# Minibinder mutations against a DUF6616 family protein

The target was a DUF6616 family protein from Alphaproteobacteria.

Target sequence: MSLAFIELYNPKPSWSALSRSAQEEFMKAVTGHVEGAVAAGVEILAFGTNEASTSRRSPYEYFCVYRLPHADLAREFENLIQASGWYDYFEQTNLCGKSVGVAEHFHSHISR

Starting binder sequence: SRREFERLLASARRLLRHVPPENRRSLLFYFKSFARAYARILEDLDADDSSDDSDPFSRERAEARVRIFSEVVEILERELD

All structures here were modelled, and every binding outcome is a prediction computed from them, not a measurement.

## Helix 2 and its neighbours

The predicted verdict on Y30R+R40A+R65Y was greatly reduced binding, so the starting design remained the reference. Arg30 replaced the tyrosine's hydrogen bond to target Glu35 with a salt bridge but lost its packing on Gly36. Ala40 gave up a hydrogen bond to target Ser21, and Tyr65, in helix 3, lay against target Gly85 without the arginine's salt bridge to Asp88. Any of these could have contributed.

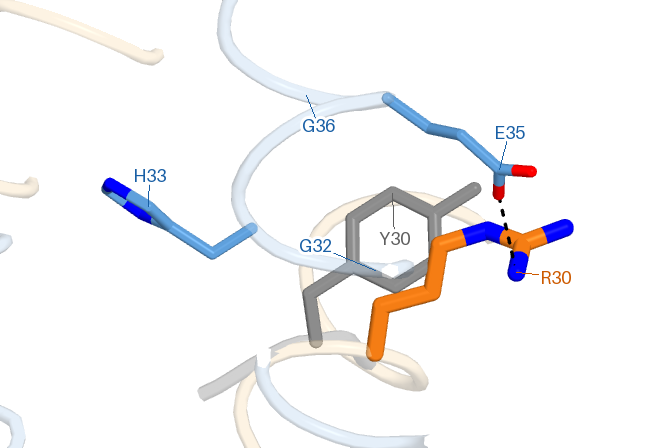
Y30R beside target Gly32, His33, Glu35 and Gly36, with the old side chain gray, the new one orange and target residues blue. In every panel, a dashed line is a polar contact in that particular model; the description keeps to bonds found in a majority of the models.

Predicted binding by the Y30N mutant surpassed that of the reference, and it became the new reference. Tyr30 had lain across target Gly32, Glu35 and Gly36, whereas asparagine packed on Gly32 and hydrogen-bonded to its backbone. Glycine leaves a helix backbone exposed, which probably suited a short amide.

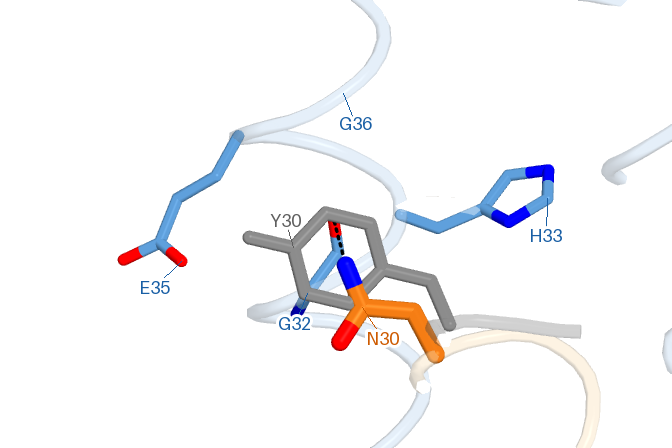
Y30N with target Gly32, His33, Glu35 and Gly36.

For R40K, the model indicated essentially unaltered binding, and Arg40 stayed. Lysine kept the packing on target Ser21 and Ala22 but dropped the hydrogen bond to Ser21, suggesting that this bond contributed little.

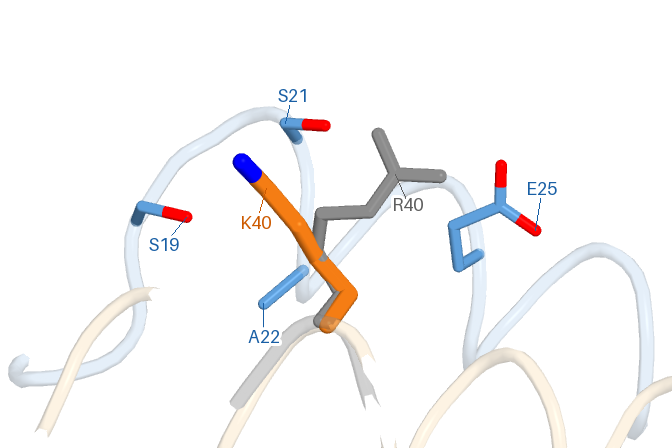
R40K with target Ser19, Ser21, Ala22 and Glu25.

All told, the R7D+A37D+D44Q mutant was predicted to bind far more weakly and was discarded. It could not be placed reliably on the target, so its contacts were unknown. In the reference, binder Arg7 had no stable contact, Asp44 hydrogen-bonded to target Ser19, and Ala37 sat against target Glu25 and Phe26. A carboxylate forced between an acid and an aromatic ring was a plausible cause, though A37D was not tested alone.

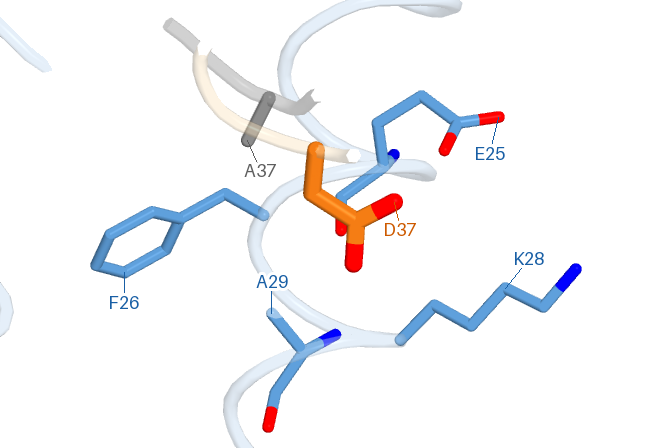
The site of A37D, with target Glu25, Phe26, Lys28 and Ala29.

## The flanking helices and the patch around target Asp88

The computed verdict on E6L+R61K was little change in binding, and neither mutation was kept. Position 6 in helix 1 made no lasting target contact with either side chain. In helix 3, Lys61 preserved the arginine's salt bridge to target Asp88, so either positive residue seemed adequate.

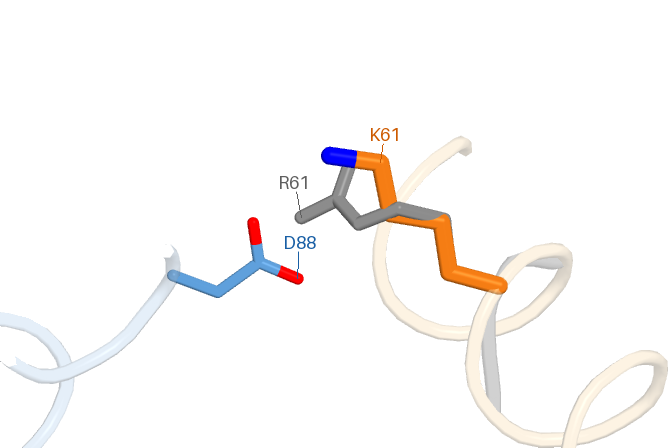
R61K opposite target Asp88.

Modelled binding by the L8G mutant trailed that of the reference, so Leu8 stayed. The leucine had packed on target Ala83, while glycine only grazed Leu80. The loss probably reflected the missing hydrophobic side chain, and glycine may also have loosened helix 1.

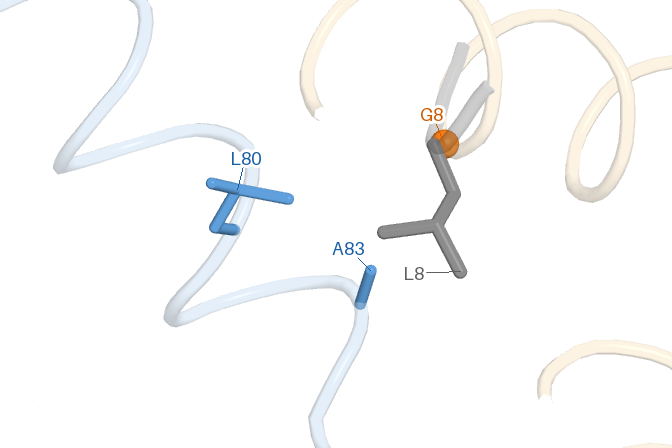
L8G near target Leu80 and Ala83.

The prediction for S33Q+R36H+S58L was improved binding, and all three were carried forward. Gln33 packed on target Ala29 as serine had, and His36 lost the arginine's contact with target Glu25. Leu58 reached target Asp88 and Tyr89, where serine had made no stable contact. Binder Ile41 also gained packing on Tyr89, and binder Asp44 added packing and a backbone hydrogen bond at target Ser19. Covering Tyr89 with nonpolar side chains could explain the gain, but no mutation was isolated.

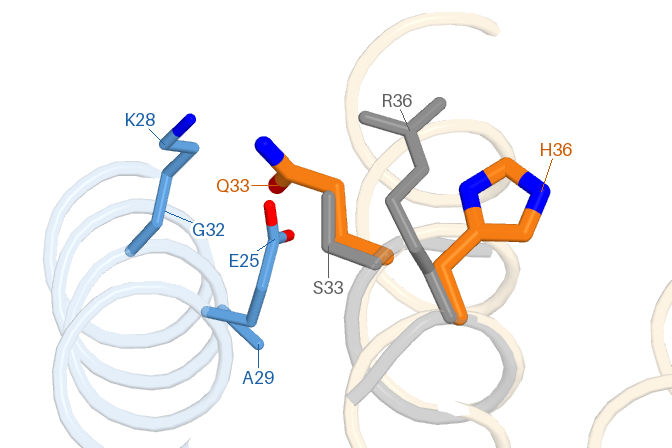
S33Q and R36H with target Glu25, Lys28, Ala29 and Gly32.

On balance, R61K alone was expected to bind about as well as this new reference, and was not adopted. The salt bridge to target Asp88 again survived. Binder Leu58 slipped off target Tyr89 at no evident cost, which cautioned against crediting that contact alone for the preceding gain.

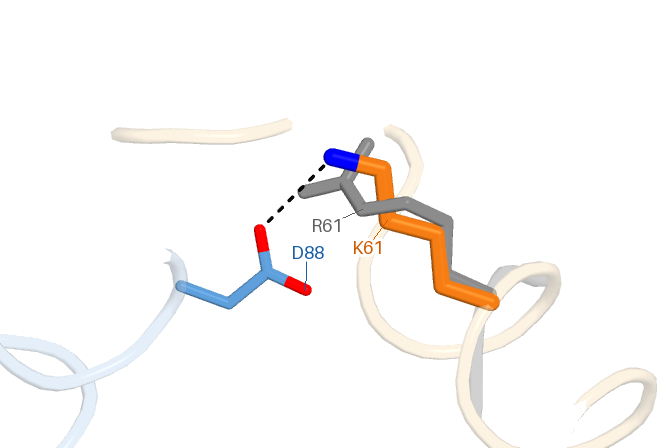
R61K and target Asp88.

For Q33A+R65Y, the predicted verdict was sharply reduced binding, and the reference stood. Ala33 still packed on target Ala29. Tyr65 kept contact with target Gly85 but could not form the salt bridge to Asp88. Binder Ile41 also left target Tyr89, and Asp44 lost its added contacts with target Ser19. The missing charge at 65 was the likelier cause, possibly shifting this whole end of the interface.

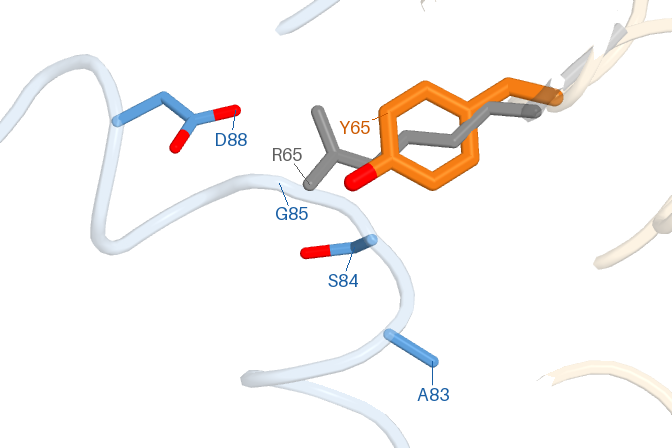
R65Y with target Ala83, Ser84, Gly85 and Asp88.

Predicted binding by H18R+R61K+R65L fell far behind that of the reference, and the mutant was dropped. Binder His18 had packed on target His70 and Leu73, whereas arginine merely brushed that area. Lys61 still paired with target Asp88, but Leu65 lost its salt bridge, and the same contacts at target Tyr89 and Ser19 disappeared. A positive charge at 61 apparently could not cover for one missing at 65, although H18R may have shared the blame.

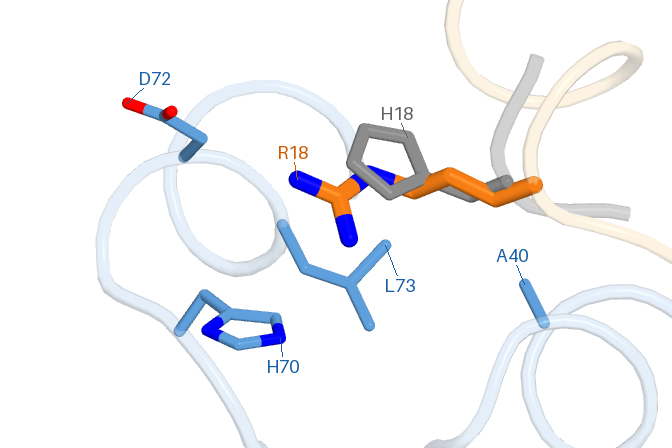
H18R with target Ala40, His70, Asp72 and Leu73.

## Hydrophobic packing along the target helices

The model returned improved binding for F5V+L27I, which became the reference. Neither phenylalanine nor valine at position 5 held a target contact. Ile27 packed on target Gly36, which Leu27 had ceased to touch consistently, and binder Val19 gained packing on target Ala39. The branched isoleucine may have fitted this flat surface better, though an indirect effect of F5V remained possible.

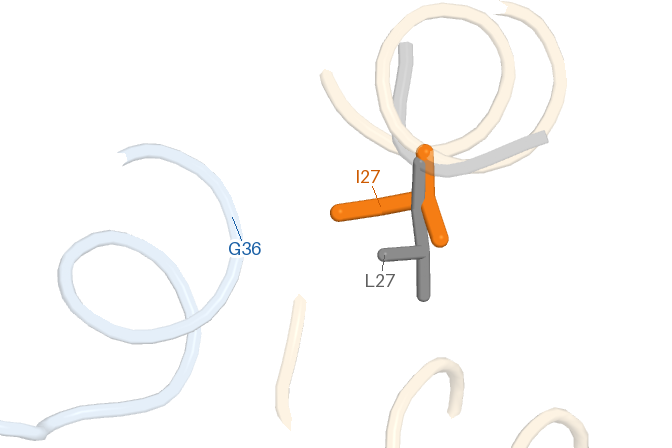
L27I against target Gly36.

Overall, the F31I+F34L+R61H mutant was predicted to bind much more weakly and was set aside. Binder Phe34 had spanned target Phe26, Ala29, Val30, His33 and Ser84, while leucine reached only Ala29 and Ser84. Ile31 lost a marginal contact with target Leu80, and His61 lost the salt bridge to target Asp88. Underfilling the central pocket probably mattered, but its share could not be separated.

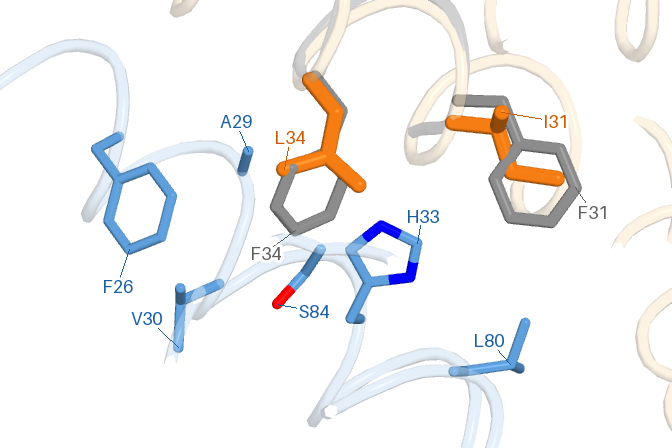
F34L and F31I with target Phe26, Ala29, Val30, His33, Leu80 and Ser84.

The modelled verdict on V19W was reduced binding, so the loop kept its valine. Val19 had rested on target Ala39 and Ala40, whereas tryptophan lay over Gly36 and Ala40. Binder Ile27 lost Gly36, His18 lost target Ala40, and Ser11 lost target Leu80, suggesting that the large ring displaced its neighbours.

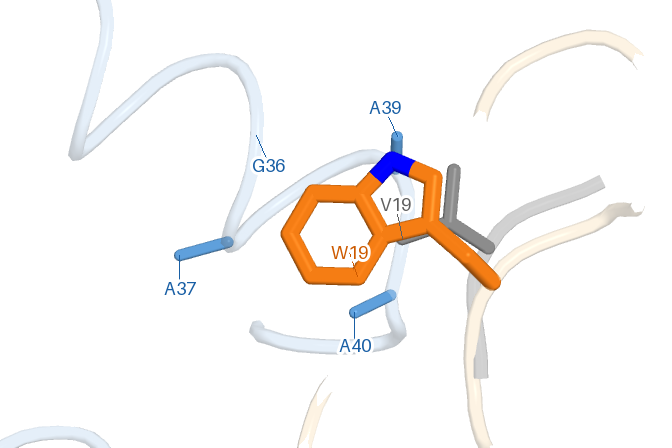
V19W with target Gly36, Ala37, Ala39 and Ala40.

Computed binding by E43D+R61K+F69A lagged behind that of the reference, and the mutations were not kept. Position 43 stayed clear of the target, and Lys61 retained the salt bridge to target Asp88. Ala69 lost the phenylalanine's packing on target Ala83 and Ser84. Since R61K had been neutral alone, removing that ring was the most likely cause.

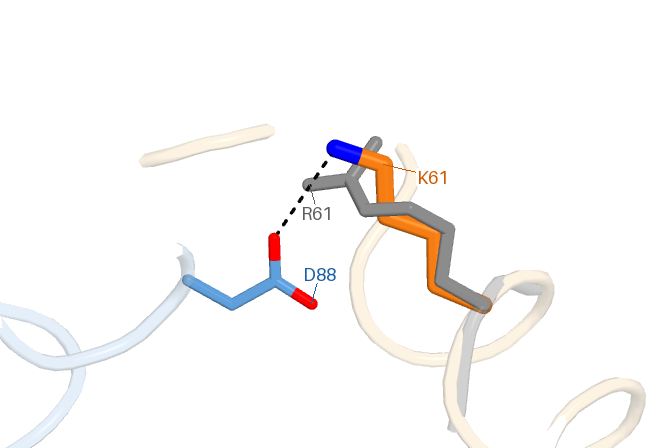
R61K facing target Asp88.

The model pointed to impaired binding for L8F+F34L+L45V, leaving the reference in place. Phe8 packed on target Ala83, which leucine now only skimmed, while Val45 lost a faint contact with target Tyr89. Leu34 again failed to reach target Phe26 and Val30, and binder Ser11 lost its hydrogen bond to target Asn79. The result was consistent with a need for the larger aromatic side chain at 34.

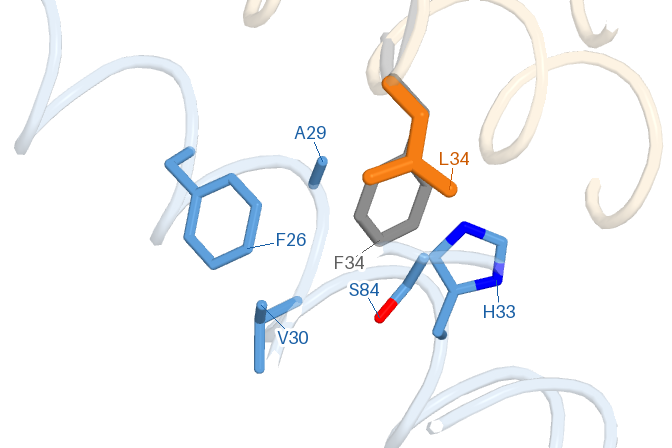
F34L with target Phe26, Ala29, Val30, His33 and Ser84.

## Around target Ala22 and Glu25

Taken together, F31I+H36E+I41V was expected to bind far more weakly, and it was not retained. Binder Ile41 had packed on target Leu18, Phe26 and Tyr89, but the shorter valine only grazed Ala22. His36 touched target Glu25 in this reference, and glutamate lost that contact, perhaps through charge repulsion. Ile31 again missed the target. Both F31I mutants fared very poorly, so Phe31 may have supported the binder's fold despite its slight target contact.

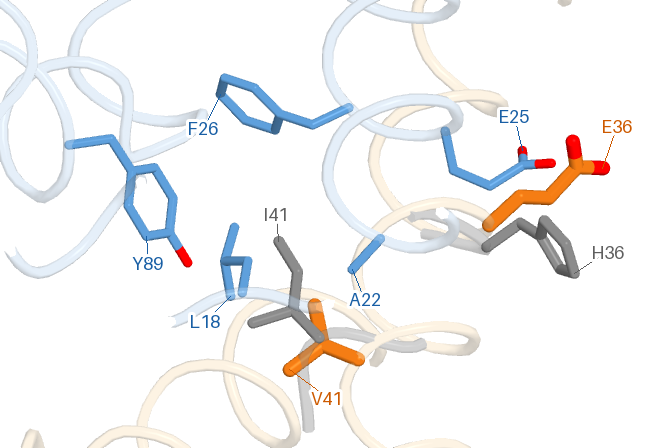
I41V and H36E with target Leu18, Ala22, Glu25, Phe26 and Tyr89.

The predicted verdict on R40A was roughly unchanged binding, and Arg40 was left in place. Alanine kept packing on target Ala22 while giving up hydrogen bonds to Ser19 and Ser21. Those bonds appeared dispensable, pointing to Y30R or R65Y as the source of the first mutant's large loss.

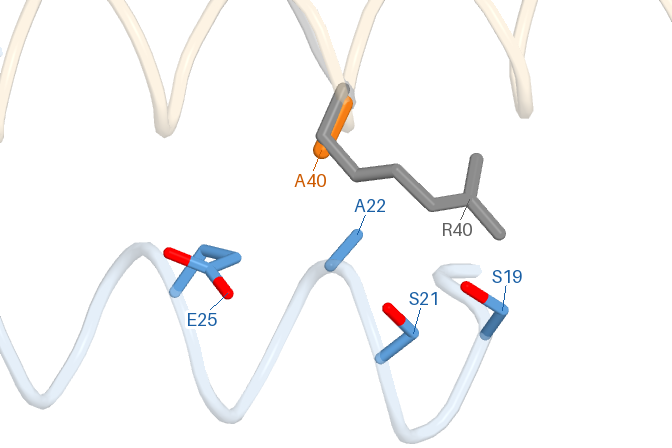
R40A with target Ser19, Ser21, Ala22 and Glu25.

## The interface as a whole

The best design carried F5V+L27I+Y30N+S33Q+R36H+S58L. It was predicted to bind far better than the starting design, with a confidently modelled interface.

Final binder sequence: SRREVERLLASARRLLRHVPPENRRSILFNFKQFAHAYARILEDLDADDSSDDSDPFLRERAEARVRIFSEVVEILERELD

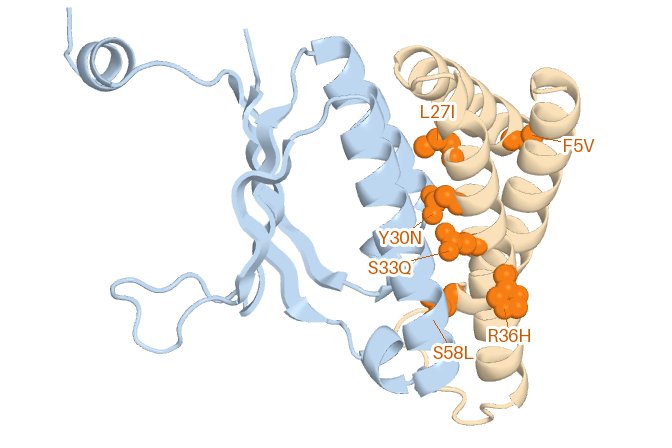
The final complex, with the target pale blue, the binder pale orange and side chains that differ from the start as orange spheres.

The predictions favored a hydrophobic centre on binder helix 2: Phe34 reaching target Phe26 and Val30, a small Ala37 beside it, and Ile41 spanning target Leu18, Phe26 and Tyr89. Along the target's glycine- and alanine-rich helix, they favored compact side chains, with Asn30 bonding to the backbone and Ile27 and Val19 packing alongside. On the flanks, they favored Leu8 and Phe69 near target Ala83, and positive charges facing target Asp88, with arginine at 65 and either arginine or lysine at 61. Binder Ser11, Arg14 and Tyr38 made polar contacts at the start and the end but were never varied, while position 40 tolerated both lysine and alanine.

The predictions disfavored tryptophan at 19 and glycine at 8. With less certainty, because these mutations came in combinations, they also disfavored smaller side chains at 31, 34, 41 and 69, acids near target Glu25, and an uncharged residue at 65.